The binder, a nanobody, covers a patch of nucleoside 2-deoxyribosyltransferase from Gammaproteobacteria made up of one exposed helix, the loop and strand that follow it, and the edge of another helix. All effects on binding described here, like the structures, come from computational prediction and not from experiment.

Target sequence: MEITNSKKLVCITGNVWTGSRDAPRRLLVNHGFVRPTWFTTRQHITDAEYRHIPEAAFHLARMNGEILASMDYHGDFMGIMHSDLALALDSAEIGALVVGPQEIAAQIAAKEARAILFTFKDSAMERSRLLDDAERNGQLHRIDVDMLQPGAWNDAYHQILKVIGL

Starting nanobody: QVQLQESGGGLVQAGGSLRLSCAASAAIFRLDLMGWYRQAPGKERAAAAAATSDGKGYAADSVKGRFTISRDNAKNTVYLQMNSLKPEDTAVYYCAALGPGELNAKYWGQGTQVTVSS

Residues are numbered sequentially along each chain, not by an antibody scheme. At the start, target Arg62 is held by binder Asp32, Leu98 and the backbone of Gly99 and Glu102, while target Met63 lies among binder Leu33, Tyr37, Ala47 and Ala50. Each mutant is made from, and compared with, the working design, meaning the best design so far.

## Leu103→Phe and Asn104→Ile

Together, the CDR3 substitutions Leu103→Phe and Asn104→Ile are predicted to diminish binding. Leu103 rests against target Ile67, Ala69 and Lys111, while Asn104 only grazes the surface. The mutant cannot be placed reliably, so contacts do not show whether the bulkier ring or the lost polar group is responsible.

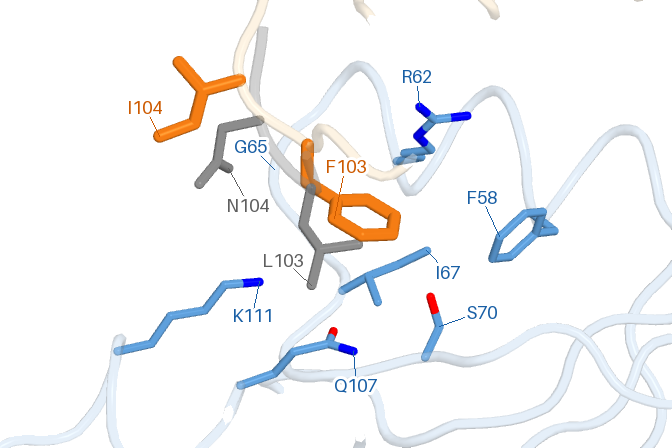
Leu103→Phe and Asn104→Ile near target Arg62, Ile67 and Lys111, with old side chains in gray, new ones in orange and target residues in blue. Only one of the repeated predictions is pictured each time, with dashes for its possible hydrogen bonds; a bond that most other predictions lack is treated as absent in the text.

## Pro100→Arg

With Pro100→Arg in CDR3, predicted affinity increases greatly. Proline has no stable contact with the target, whereas arginine forms a salt bridge with target Asp72. This charge pair probably explains the gain, which comes even though binder Ala50 loses contact with target Met63. The mutant becomes the working design.

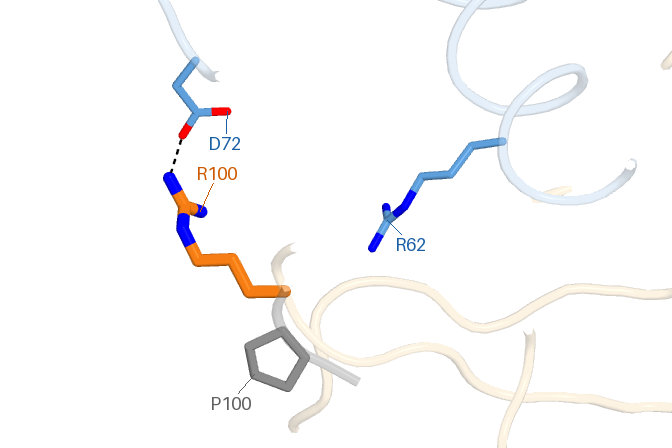
Pro100→Arg with target Arg62 and Asp72.

## Leu98→Phe

Leu98→Phe, also in CDR3, leaves predicted affinity about the same. Leucine lies against target Arg62, and the larger ring keeps that contact while reaching Met63. The added packing brings no clear benefit here, and Leu98 stays.

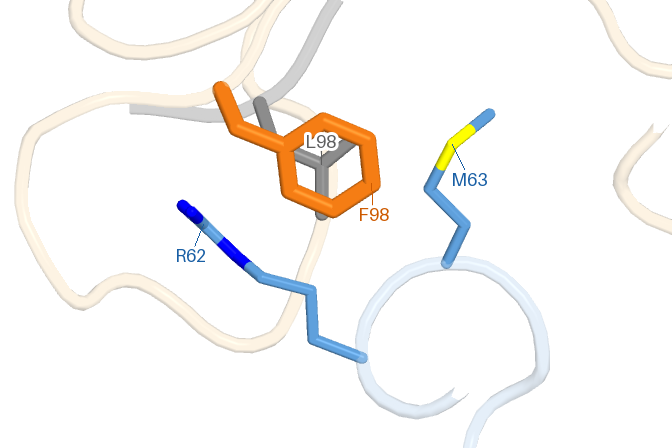
Leu98→Phe beside target Arg62 and Met63.

## Tyr58→Gln

The CDR2 substitution Tyr58→Gln is computed to be strongly unfavorable. Tyrosine hydrogen bonds to target Glu55 and lies across Glu55, Ala56 and His59. No reliable binding mode emerges with glutamine, which can form hydrogen bonds but may offer too little nonpolar surface to replace the ring.

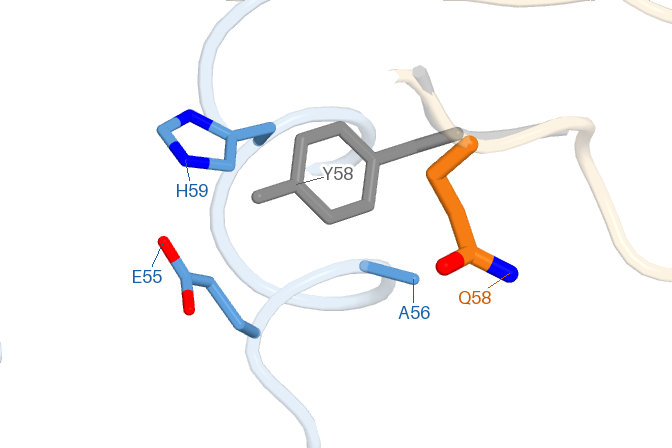
Tyr58→Gln overlaid on the working design's pose, with target Glu55, Ala56 and His59.

## Tyr58→Met

The Tyr58→Met mutant is predicted to bind better. Methionine gives up the hydrogen bond to target Glu55, keeps contact with Ala56 and His59, and reaches Leu60. Elsewhere, binder Lys56 gains a salt bridge with target Glu55, and binder Ala50 again meets target Met63. A flexible, nonpolar chain seems to suit this part of the helix, and Met58 is carried forward.

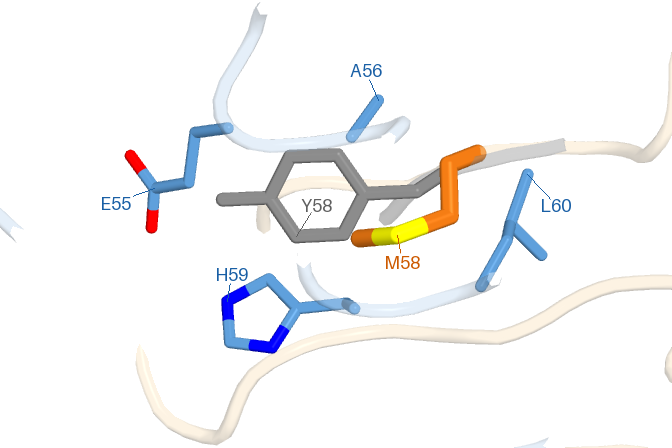
Tyr58→Met against target Glu55, Ala56, His59 and Leu60.

## Asp32→Glu and Leu33→Glu

Predicted affinity decreases sharply when CDR1 carries both Asp32→Glu and Leu33→Glu. In the working design, Asp32 pairs with target Arg62, and Leu33 nestles against His59, Arg62 and Met63. The mutant's placement is uncertain. Burying a carboxylate where leucine sat could be costly, but this pair alone cannot separate the two effects.

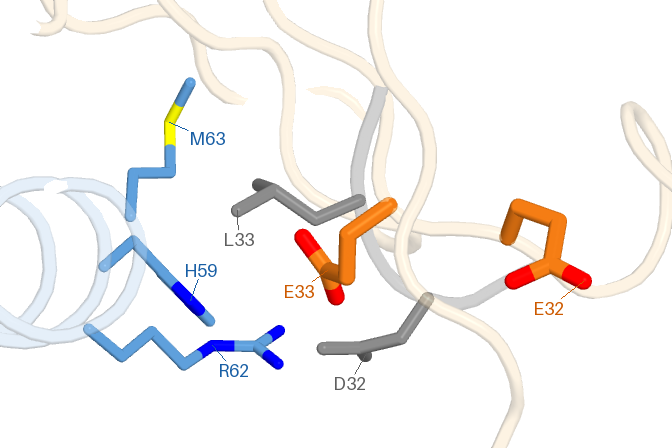
Asp32→Glu and Leu33→Glu overlaid on the working design's pose, with target His59, Arg62 and Met63.

## Gly99→Pro

Gly99→Pro in CDR3 is computed to be roughly neutral. The backbone hydrogen bond to target Arg62 survives, and binder Leu98 gains contact with target Met63. The loop apparently tolerates a more rigid residue without profiting from it, so Gly99 remains.

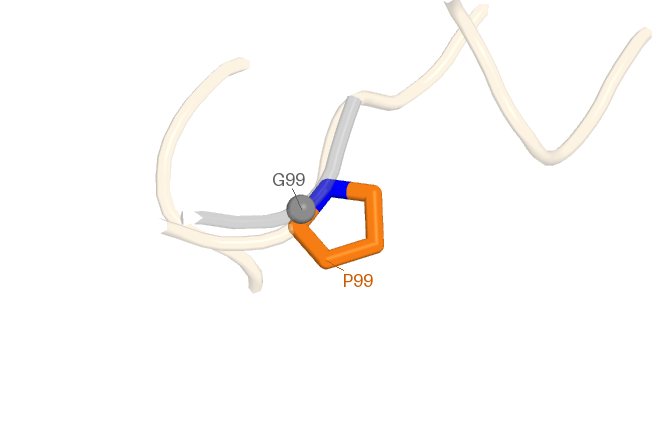
Gly99→Pro, with no target residue near enough to be drawn.

## Asp32→Glu

On its own, Asp32→Glu makes little difference to predicted affinity and is not adopted. Either acid forms the salt bridge with target Arg62. This suggests that the large loss in the CDR1 double mutant stems from Leu33→Glu, either by itself or through placing two acids side by side.

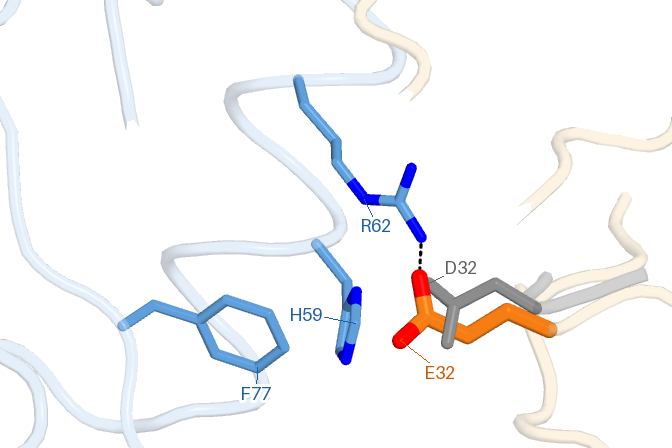
Asp32→Glu with target His59, Arg62 and Phe77.

## Leu98→Gly

Leu98→Gly is predicted to diminish binding severely. It removes the side chain that supports target Arg62, and no dependable complex is obtained. Since leucine and phenylalanine both serve here, the position probably needs nonpolar bulk, although glycine may also loosen CDR3.

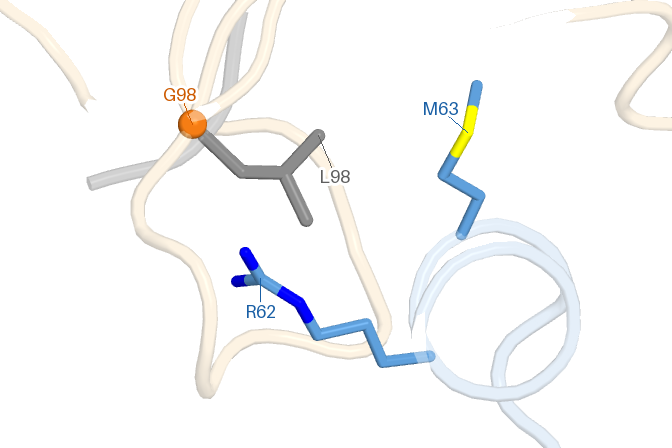
Leu98→Gly overlaid on the working design's pose, with target Arg62 and Met63.

## Asp32→Tyr

The Asp32→Tyr mutant is predicted to bind far worse. A neutral ring cannot reproduce the salt bridge to target Arg62, and the binder's position becomes uncertain. Given that glutamate is tolerated, lost charge is a likely cause, perhaps along with added bulk.

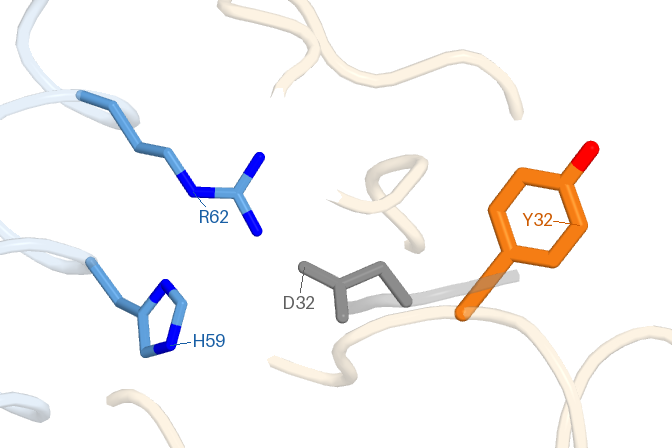
Asp32→Tyr near target His59 and Arg62.

## Ala50→Met

In CDR2, Ala50→Met is computed to be highly unfavorable. Alanine's methyl group touches target Met63, and with methionine the model finds no convincing arrangement. The longer chain may take up room that the target's own methionine needs.

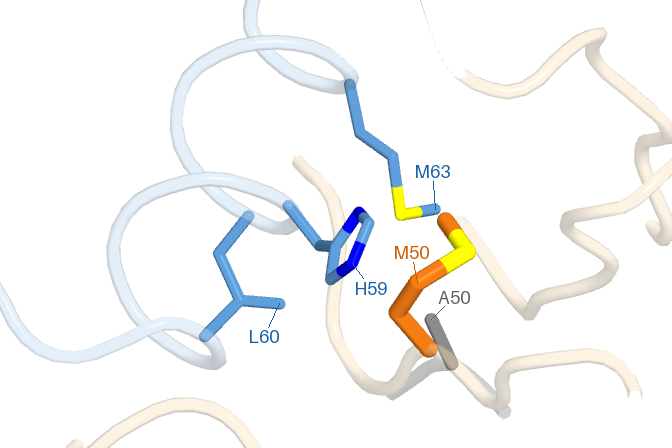
Ala50→Met overlaid on the working design's pose, with target His59, Leu60 and Met63.

## Met58→Arg

With Met58→Arg, predicted affinity decreases steeply. Methionine covers target Ala56, His59 and Leu60, whereas the arginine mutant has no well-defined placement. As with glutamine, a polar end group seems poorly matched to this largely nonpolar patch.

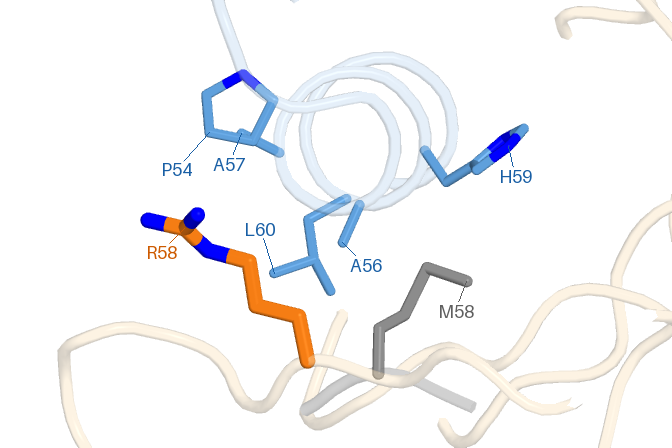
Met58→Arg beside target Ala56, His59 and Leu60.

## Ala50→Trp

Ala50→Trp gives a mutant predicted to bind much worse. A bulky indole replaces the methyl group next to target Met63, and the complex is no longer modelled reliably. Crowding would explain both this result and that of Ala50→Met.

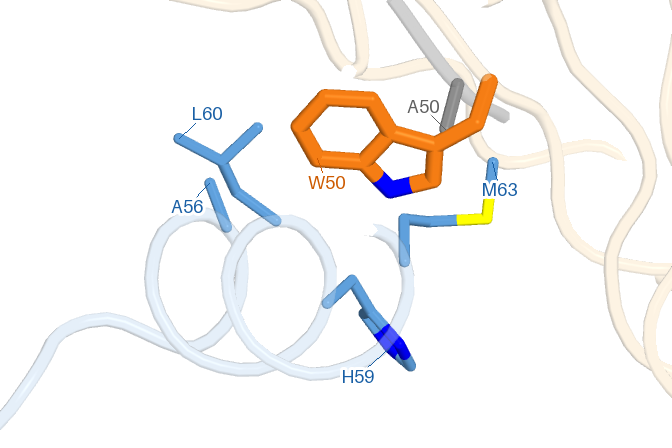
Ala50→Trp with target Ala56, His59, Leu60 and Met63.

## Arg100→Gly

Arg100→Gly is computed to be unfavorable. The salt bridge with target Asp72 disappears, and glycine only brushes Arg62. This supports the idea that arginine contributes through its own side chain, beyond any benefit of removing the original proline.

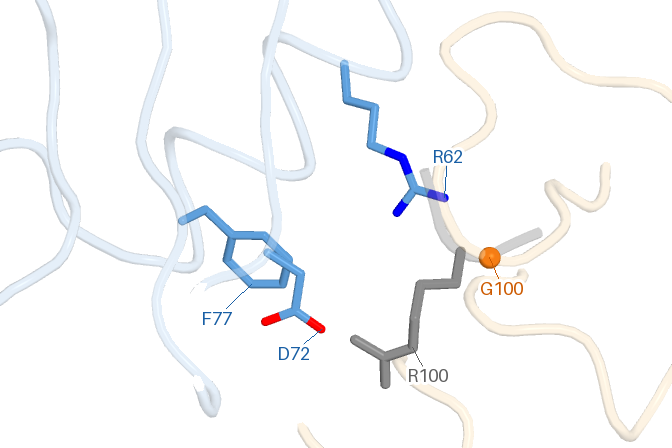
Arg100→Gly with target Arg62, Asp72 and Phe77.

## Gly101→Asp

Predicted affinity decreases with Gly101→Asp in CDR3. Glycine makes only glancing contact with target Arg62, and aspartate finds no lasting partner. The contacts do not explain the loss, though the loop may depend on glycine's backbone freedom.

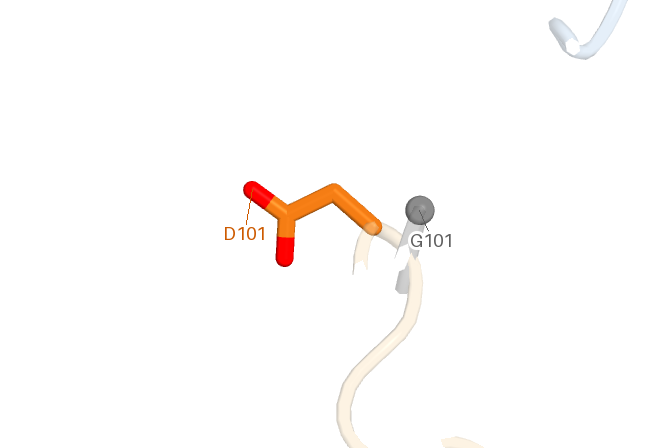
Gly101→Asp, with no target residue close enough to appear.

## Arg100→Pro and Asn104→Arg

Combining Arg100→Pro with Asn104→Arg is predicted to diminish binding greatly. Proline loses the salt bridge to target Asp72. Asn104 has no stable contact in the working design, and its replacement merely skims target Arg62 and Gly65. The earlier results at position 100 make the reversion a likely cause, and an arginine further along the loop does not appear to compensate.

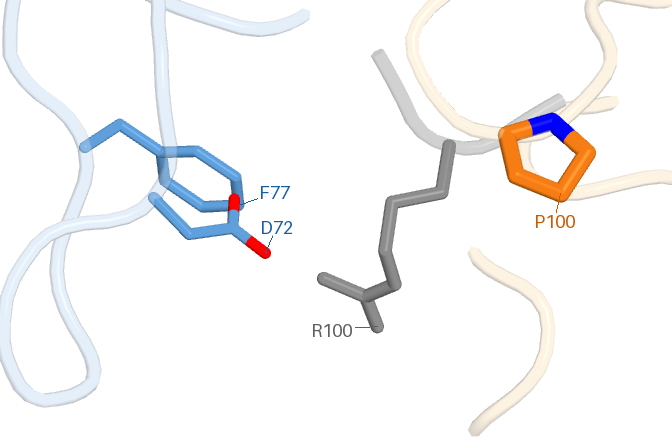
Arg100→Pro with target Asp72 and Phe77.

## Ala50→Phe

Ala50→Phe is computed to be very unfavorable. Where alanine fits against target Met63, phenylalanine yields no trustworthy structure of the complex. Like methionine and tryptophan, it is hydrophobic but much larger than alanine, which points to size as the limit.

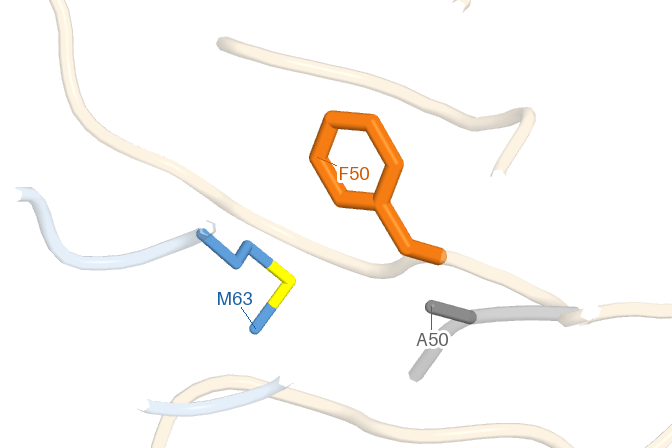
Ala50→Phe next to target Met63.

## Asp32→Glu and Leu98→Phe

Made together, Asp32→Glu and Leu98→Phe are predicted to boost binding, and both are kept. Glu32 retains the salt bridge with target Arg62 and adds packing against His59, despite lying near the like-charged Glu55. Phe98 contacts target Met63 as well as Arg62. Binder Arg100 also gains a hydrogen bond to the backbone of target Gly75 and settles against Phe77.

Each substitution was about neutral alone, although Leu98→Phe was tested before Met58 was introduced. The gain therefore cannot be assigned to either one, and may reflect a small joint shift in how the loops sit on the target.

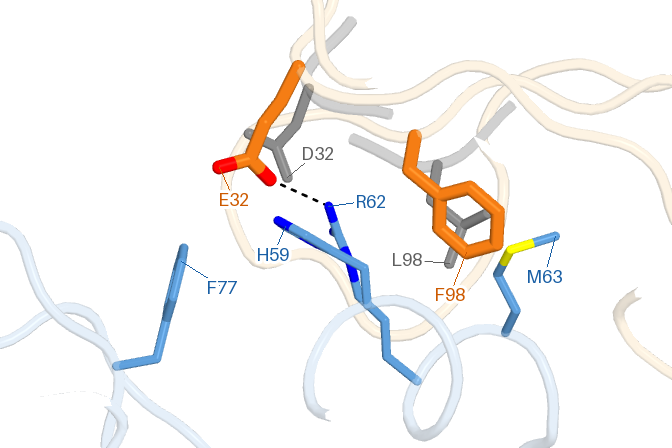
Asp32→Glu and Leu98→Phe with target His59, Arg62, Met63 and Phe77.

## The resulting design

The best design overall carries Asp32→Glu, Tyr58→Met, Leu98→Phe and Pro100→Arg. It is predicted to bind far better than the starting nanobody, and its interface is modelled with confidence.

Final sequence: QVQLQESGGGLVQAGGSLRLSCAASAAIFRLELMGWYRQAPGKERAAAAAATSDGKGMAADSVKGRFTISRDNAKNTVYLQMNSLKPEDTAVYYCAAFGRGELNAKYWGQGTQVTVSS

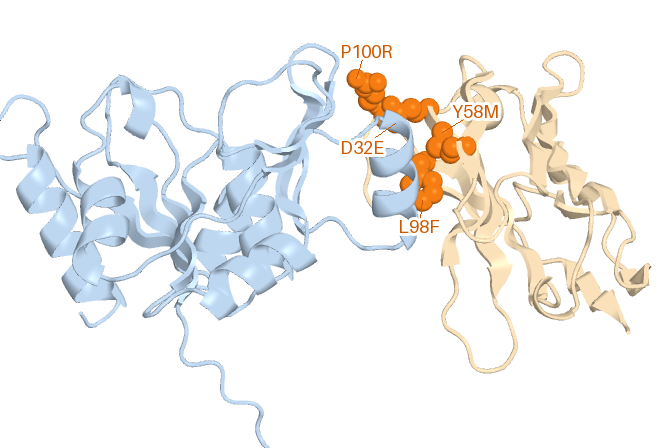
The whole final complex, with the target in pale blue, the binder in pale orange and side chains that differ from the start as orange spheres.

## What the target wants from a binder

The predictions favor a binder that encloses target Arg62 and Met63. For Arg62, that means an acid at binder position 32, leucine or phenylalanine at 98, and backbone hydrogen bonds from 99 and 102, with Glu32 and Phe98 the best pairing tried. For Met63, it means a largely nonpolar pocket of binder Leu33, Tyr37, Ala47 and a small Ala50. Tyr37 also hydrogen bonds to the backbone of Met63, and the backbone of Ala47 to target Asn64.

Around this core, the predictions favor arginine at binder position 100 to reach target Asp72, and nonpolar surface at 58, where methionine outperforms tyrosine and covers target Ala56, His59 and Leu60.

They argue against large side chains at binder position 50, glutamine or arginine at 58, tyrosine at 32, glycine at 98, aspartate at 101 and any of the tested replacements for Arg100. Glutamate at 33 and the combination of Phe103 with Ile104 also look best avoided, though that evidence comes only from double mutants.